Student: A lone tryptophan sits in a loop at the binding site of this target, a (2Fe-2S) ferredoxin from Novosphingobium.

Target sequence: MSSQHRPLRNVSAKWDEVLLVCRKCSRKVHGGFGKDGDKRLEKALKSALKSQGRYKVVPVSCLDICPKNAVCLVQASAPSTVHLVPPGTPMEEIVGRLAPLPEKARVRRGKAPRQQAPDSSALPSG

Starting two-helix minibinder: MEEVKVMKKQLDKLRKVYREFLEVIDKEKRENPEDIEAIEFLIEEAELFERGYLELKREIERRES

Predicted complex (target, then binder):
């Protein structure tokens, strides 16, 4: 019985991963992605990834790495790697570089030791 | 030691990205408060991001010792 829904909601809201795309870099290169090279990276990614999983593409304004001809992309579950994506890069190549989709990491919270709270002063808001 | 300087710049940028991500979560809570599963997913994702940030920070400290 797969039709347990409410009239006010759609059950398709969940995602498998978050991709963070620097909006500033994306505007500077002014397109360069997609089949015709006329799309910004965030739009091209949304289209390319619809059939591969549920990705939330989030534009962010603070990456300000200012690469000369590339857009900065961060996979939220594996942020230690910042991807620099030049215009013209095929979407297949970008998708192939992403780390595997995480399983529900919330389940792992029960095995975490009594670690110190993260350094909250490292969070912005100064 | 030039590697460490690059890693420190990366760490600083990730801190700013994290704040932007938290603001996205707050916006989702305001705009779609009834989508509990989506909000919980974003919070879990932010915890993974924070863990990756702290791992990078510890690696920087290890290399500086």
């Amino acid at each position: 019985m797969s039709s347990q829904h409410r009239p006010l909601r759609n059950v398709s809201a969940k995602w498998d991963e978050v991709l963070l795309v620097c909006r500033k870099c994306s505007r500077k290169v002014h397109g360069g992605f997609g089949k015709d090279g006329d799309k910004r990276l965030e739009k091209a990614l949304k289209s390319a990834l619809k059939s591969q999983g549920r990705y939330k593409v989030v534009p962010v304004s603070c990456l300000d790495i200012c690469p000369k001809n590339a857009v900065c992309l961060v996979q939220a579950s594996a942020p230690s790697t910042v991807h620099l994506v030049p215009p013209g890069t095929p979407m297949e190549e970008i998708v192939g570089r992403l780390a595997p989709l995480p399983e529900k990491a919330r389940v792992r919270r029960g095995k975490a030791p009594r670690q110190q709270a993260p350094d909250s002063s490292a969070l912005p808001s100064g | 030691m030039e590697e460490v300087k690059v890693m420190k710049k990366q760490l600083d940028k990730l801190r700013k990205v994290y704040r932007e991500f938290l603001e996205v979560i707050d916006k989702e809570k305001r705009e779609n408060p009834e989508d509990i599963e989506a909000i919980e997913f974003l919070i879990e994702e932010a915890e993974l991001f924070e863990r990756g940030y702290l791992e990078l920070k510890r690696e920087i400290e290890r290399r500086e010792s």

How should I read the results of substitutions in the binder?

Tutor: Every structure and outcome is computed, and none is backed by experiment.

Student: In helix 1, Glu20 hydrogen-bonds to target Ser61; in helix 2, Glu50 touches target Pro118. Glu20Ser with Glu50Asp: gain, loss, or wash?

Tutor: A large predicted loss, with no reliable pose. The shorter side chains may fail to reach their partners.

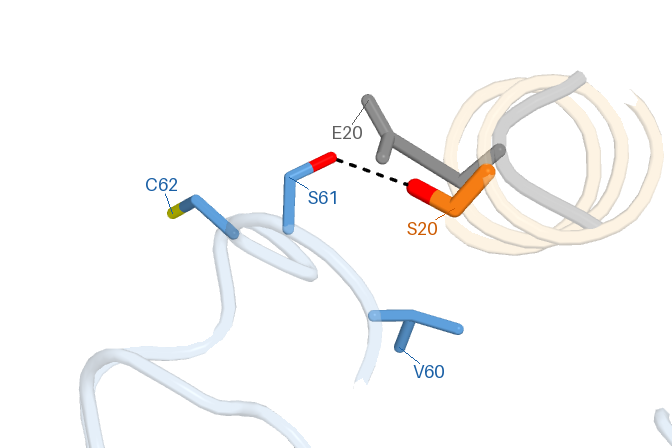
Glu20Ser, with the old side chain gray, the new one orange, and target Val60, Ser61 and Cys62 blue. In every panel, a dashed line is a polar contact in that particular model; the discussion ignores those that don't recur across predictions.

Student: Leu14 touches target Pro79, Arg19 touches target Ser125, and Glu45 lies near target Glu17. Could Leu14Val, Arg19Glu, Glu40Met and Glu45Ile boost binding?

Tutor: No, predicted binding drops sharply, and the pose is uncertain. Removing a like-charge pairing apparently isn't enough in this combination.

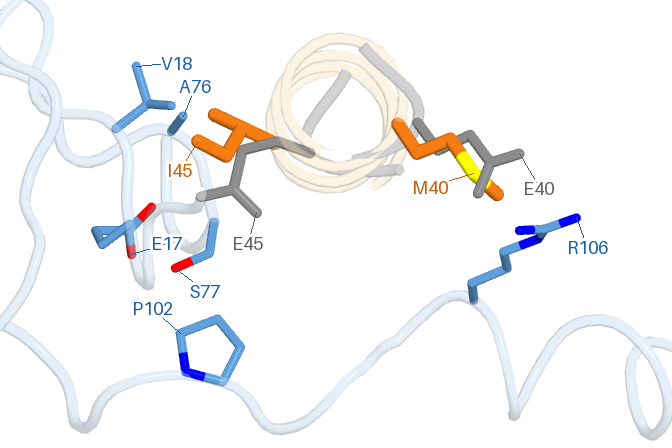
Glu45Ile and Glu40Met overlaid on the earlier pose, with target Glu17, Val18 and Arg106.

Student: Tyr53 only grazes target Pro79. True or false: Tyr53Arg with Glu20Gln, Glu45Arg and Glu50Val favors binding.

Tutor: False; the prediction is far worse. No dependable pose emerges to show why.

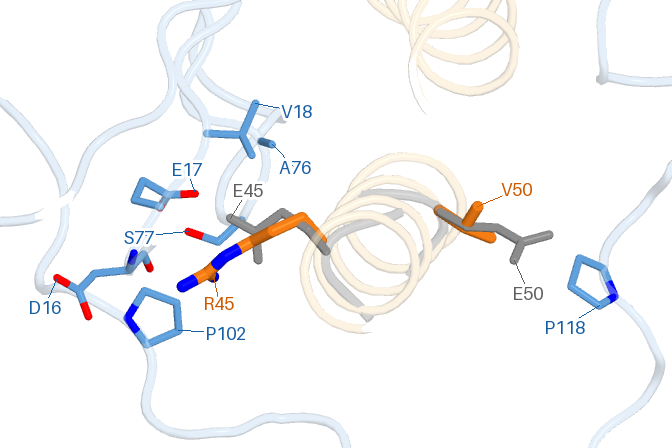
Glu45Arg and Glu50Val overlaid on the earlier pose, with target Glu17, Val18 and Pro118.

Student: Gln10 skims target Pro79, Lys13 touches target Ile65, Glu45 still faces an acid, and Leu56 has no steady partner. Gln10Tyr, Lys13Arg, Glu45Gln and Leu56Phe: gain, loss, or wash?

Tutor: A predicted gain, making this the current lead. In a shifted pose, Tyr10 lies against target Leu63, Ile65, Ser80 and Val82 and hydrogen-bonds to Pro79's backbone. Arg13 forms a salt bridge with target Asp64, Gln45 hydrogen-bonds to the target backbone at Asp16 and Val18, and Phe56 meets target Ser80. Aromatic packing, charge pairing and relieved repulsion may all contribute.

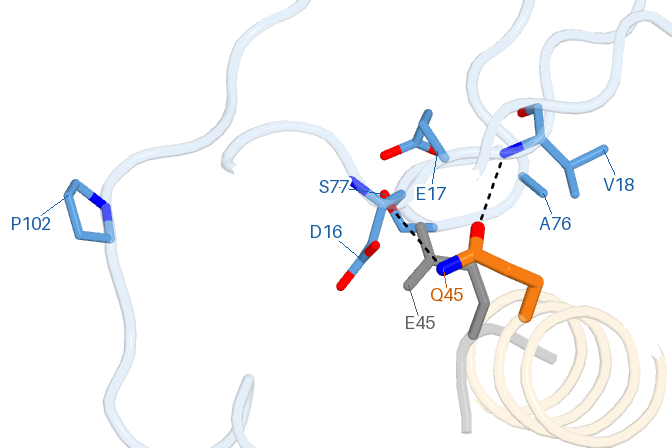
Glu45Gln with target Asp16, Glu17 and Val18.

Student: Arg13 holds that bridge, and Phe49 rests on target Leu20, Ala76 and Pro79. Could Arg13Ile with Phe49Asp strengthen binding?

Tutor: No, it likely weakens it greatly, leaving no trustworthy pose. Losing the bridge and pushing a charge into a hydrophobic patch are both plausible causes.

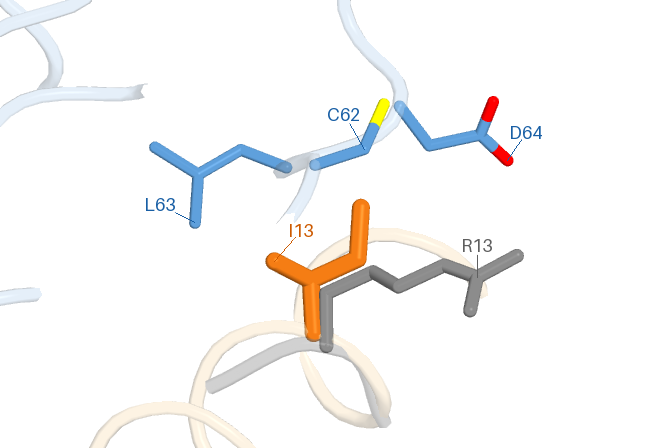
Arg13Ile overlaid on the earlier pose, with target Leu63 and Asp64.

Student: Val24 touches target Val58, while Arg15, Leu22 and Ala46 brush the target's C-terminal tail. True or false: Arg15Tyr, Leu22Asn, Val24Tyr and Ala46Trp favor binding.

Tutor: False; modelled binding is much poorer. Tyr24 adds a hydrogen bond to target Lys56, but the pose moves and binder Glu37 loses its salt bridge to target Arg54. The added bulk may fit badly.

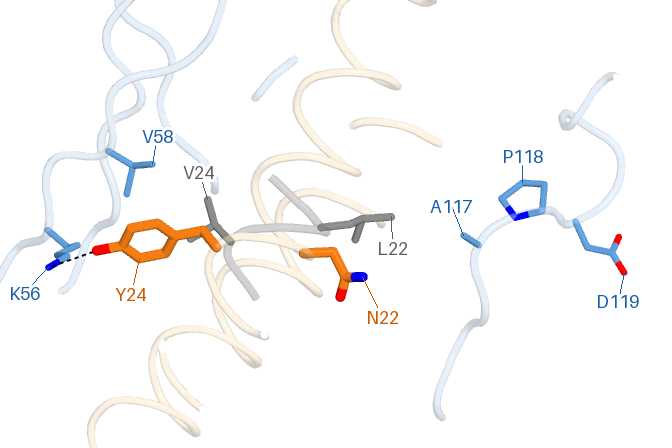
Val24Tyr and Leu22Asn with target Lys56, Val58 and Asp119.

Student: Lys9 pairs with target Asp64, and Leu54 grazes target Pro124. Lys9Arg with Leu54Ile: gain, loss, or wash?

Tutor: A computed gain, so both join the current lead. Arg9 touches Asp64 without the bridge, Ile54 settles against Pro124, and helix 1 gains tail contacts. That extra packing may explain it.

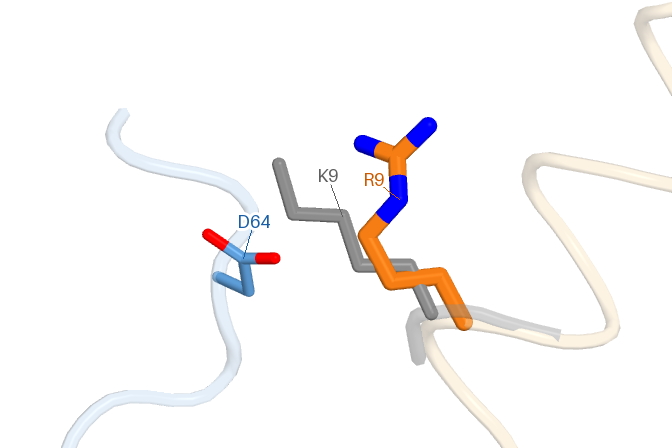
Lys9Arg with target Asp64.

Student: Leu14 sits on target Pro79, and Glu50 now touches target Leu123. Could Leu14Ile with Glu50Leu improve affinity?

Tutor: No, predicted affinity falls steeply. The binder shifts, Ile14 hardly reaches Pro79, and Leu50 has no stable partner. Branching near the backbone may suit position 14 poorly, though that isn't isolated.

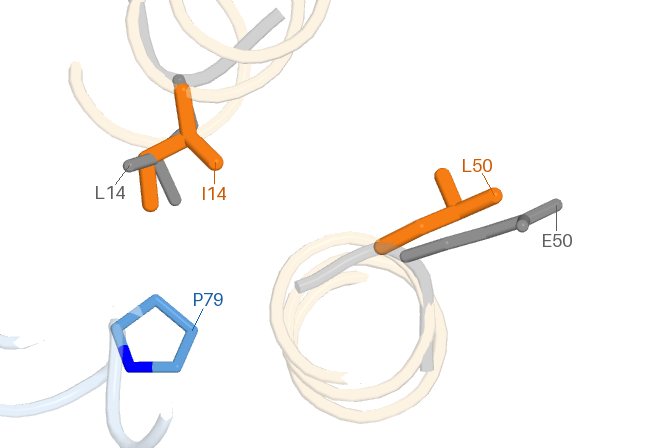
Glu50Leu and Leu14Ile with target Pro79, the old binder overlaid on the new pose.

Student: Val17 touches target Val60, and Gln45 touches target Val18. True or false: Val17Leu with Gln45His favors binding.

Tutor: False; it is predicted to weaken it. Leu17 adds target Leu20 and Leu63, and His45 adds target Asp16 and Glu17, but binder Tyr10 loses Leu63. Perhaps the larger leucine displaces it.

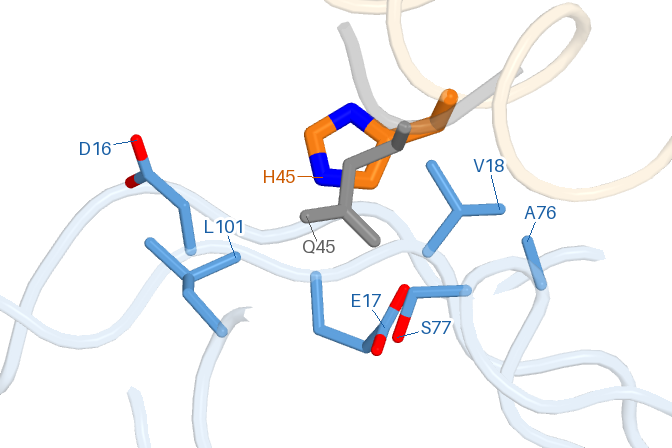
Gln45His with target Asp16, Glu17 and Val18.

Student: Lys8 has no steady partner, and Glu28 skims target Lys56. Lys8Arg with Glu28Gln: gain, loss, or wash?

Tutor: A predicted wash, so the current lead stays. Arg8 just brushes target Gly126 and Gln28 holds nothing, suggesting both are peripheral in this pose.

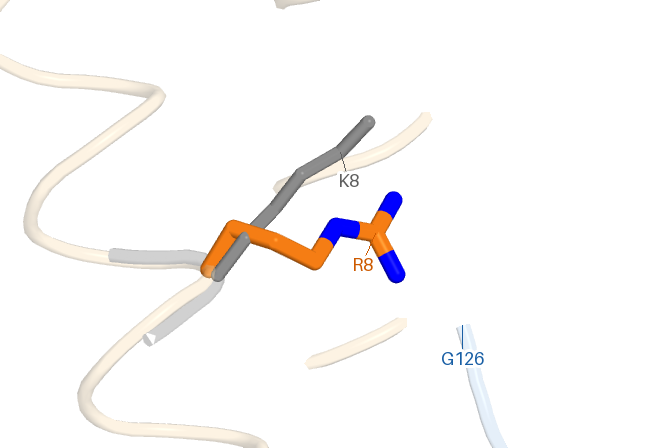
Lys8Arg with target Gly126.

Student: Arg9 touches target Asp64, Lys29 hydrogen-bonds to target Gln115's backbone, and Glu40 and Glu50 touch the tail. Could Arg9Leu, Lys29His, Glu40Tyr and Glu50Val boost binding?

Tutor: No, expected binding is far weaker. Leu9 still meets Asp64 but cannot complement its charge, and the other three release the tail as the pose shifts. Either might hurt.

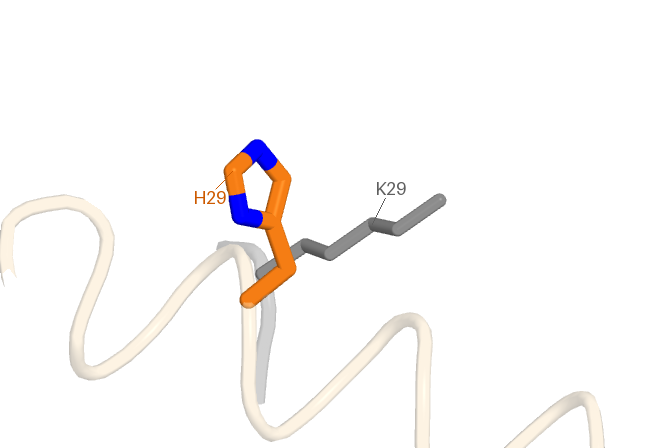
Lys29His, with the old binder overlaid on the new pose.

Student: Ala38 grazes target Arg54, Glu40 and Glu47 touch the tail, and Leu48 meets target Ser77 and Ala105. True or false: Ala38Glu, Glu40Ala, Glu47Gln and Leu48Glu favor binding.

Tutor: False; the prediction worsens. Glu38 skims target Lys56, Glu48 keeps only Ser77, and several tail contacts vanish, so thinner packing is a likely cause.

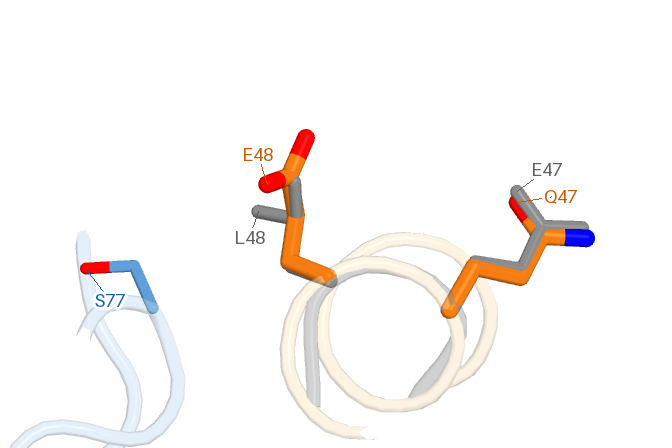
Leu48Glu and Glu47Gln with target Ser77, the old binder overlaid on the new pose.

Student: Val17 rests on target Val60, and Tyr53 now lies along target Leu123 and Pro124, hydrogen-bonding to the latter's backbone. Val17Ile with Tyr53Glu: gain, loss, or wash?

Tutor: A heavy predicted loss. Ile17 adds target Leu63, but Glu53 leaves the tail and the pose changes, possibly for want of the ring.

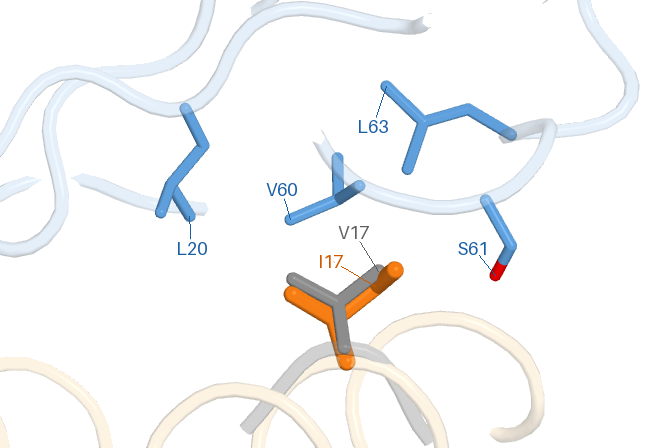
Val17Ile with target Leu20, Val60 and Leu63.

Student: Glu37 pairs with target Arg54, and Ile43 touches target Ala117. Could Glu37Pro with Ile43Val strengthen binding?

Tutor: Yes, it likely does, and this variant becomes the current lead. The binder shifts and sheds tail contacts, including position 43's, while Pro37, Phe41 and Leu42 gain target Val11, Ala13 and Trp15, respectively. Proline suits the start of a helix and may help seat helix 2 against this loop.

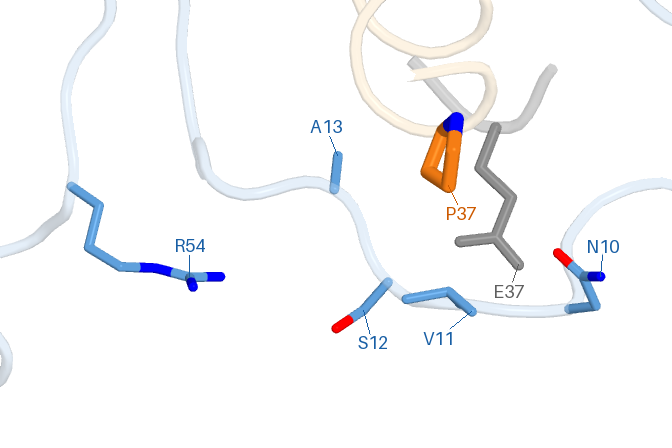
Glu37Pro with target Val11, Ala13 and Arg54.

Student: Tyr10 covers target Leu63, Ser80 and Val82, and Phe21 covers target Val18 and Val58. True or false: Tyr10Arg with Phe21Leu favors binding.

Tutor: False; computed binding is far worse. Arg10 touches target Ile65 and hydrogen-bonds to Ser80's backbone, but Leu21 scarcely reaches the target and binder Arg13 loses its bridge. These hydrophobic patches seem to prefer rings.

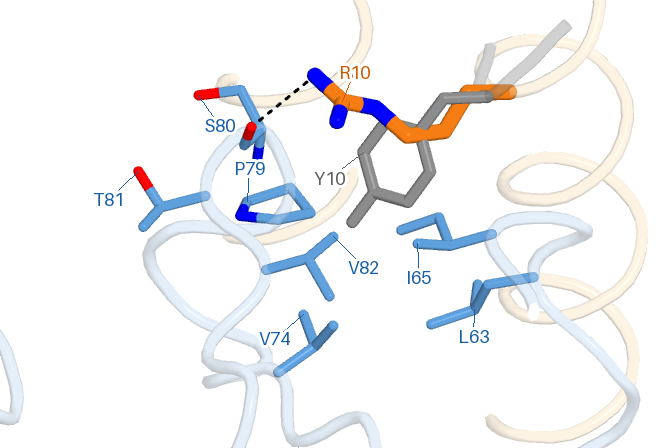
Tyr10Arg with target Leu63, Ile65, Ser80 and Val82.

Student: Phe41 spans target Ala13 and Trp15 through Val18, Phe49 holds its hydrophobic patch, and Arg15 and Tyr53 now touch little or nothing. Arg15Asp, Phe41Met, Phe49His and Tyr53Lys: gain, loss, or wash?

Tutor: A large modelled loss. In an altered pose, Met41 loses target Ala13 and Glu17, while His49 hydrogen-bonds to target Ala76's backbone but loses Leu20. Reduced hydrophobic coverage probably matters.

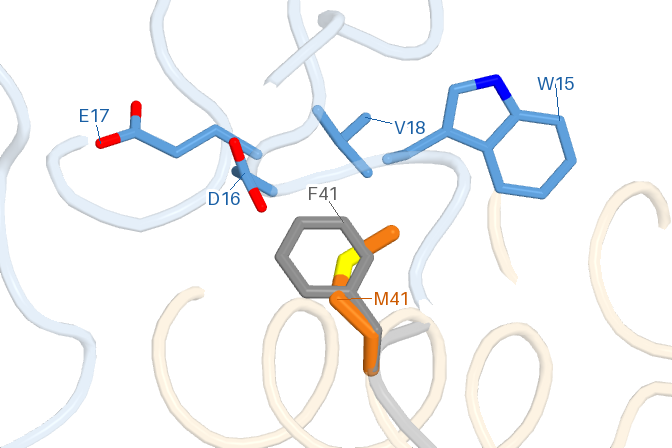
Phe41Met with target Trp15 through Val18, the old binder overlaid on the new pose.

Student: Arg13, Val17 and Gln45 meet target Asp64, Val60 and Val18, respectively, and Glu50 is now free. Could Arg13Met, Val17Tyr, Gln45Met and Glu50Leu boost binding?

Tutor: No, predicted binding drops greatly, without a reliable pose. Methionine cannot form the salt bridge, and tyrosine may crowd position 17.

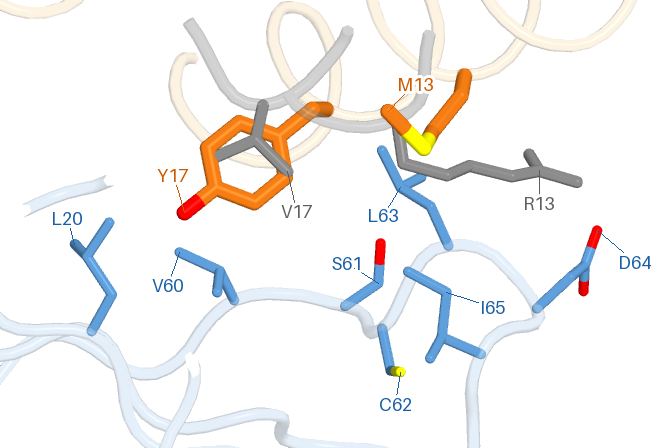
Val17Tyr and Arg13Met with target Val60, Leu63 and Asp64.

Student: Asp35, in the binder's loop, pairs with target Lys14, and Glu44 brushes target Arg109. True or false: Asp35Ala with Glu44Ala favors binding.

Tutor: False; the prediction is much worse. Neither alanine keeps a contact, and the shifted binder loses target Val11 and Ala13. The Asp35 salt bridge may help anchor this end.

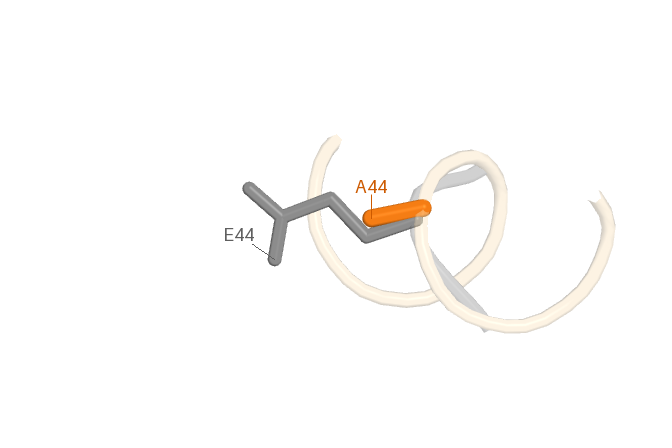
Glu44Ala, with the old binder overlaid on the new pose.

Student: Which design comes out best?

Tutor: The current lead, predicted to bind far better than the start. It carries Lys9Arg, Gln10Tyr, Lys13Arg, Glu37Pro, Ile43Val, Glu45Gln, Leu54Ile and Leu56Phe.

Final sequence: MEEVKVMKRYLDRLRKVYREFLEVIDKEKRENPEDIPAIEFLVEQAELFERGYIEFKREIERRES

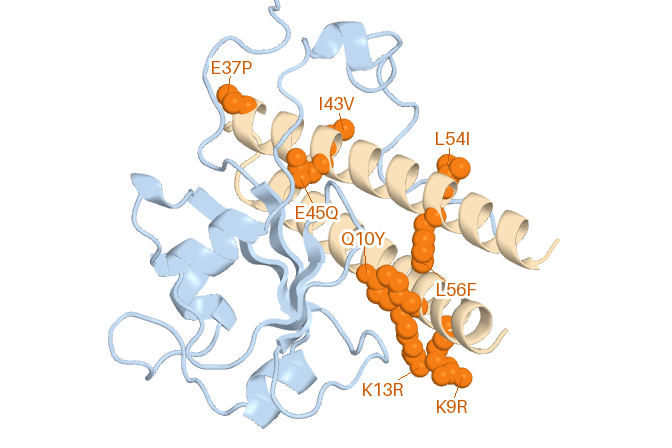
The final complex, with the target pale blue, the binder pale orange and substituted side chains as orange spheres.

Student: So what does this target want from a binder?

Tutor: The substitutions come in groups, so individual roles are inferred. The predictions favor three hydrophobic patches covered by rings: Tyr10 on target Leu63 and Val82, Phe21 on target Val18 and Val58, and Phe49 on target Leu20, Ala76 and Pro79. Binder Leu14, Val17 and Val24 fill in around them, while Pro37, Phe41 and Leu42 rest on the target's Trp15 loop.

They also favor matched charges at both ends: Arg9 and Arg13 each bridge to target Asp64 in the final model, and Glu28 and Asp35 to target Lys14. Between them, Glu20 hydrogen-bonds to target Ser61, and neutral Gln45 sits on target Val18 beside an acidic stretch.

They disfavor variants that remove those rings, enlarge positions 17 or 24, put acids at 48 or 49, or strip the charge from 13 or 35.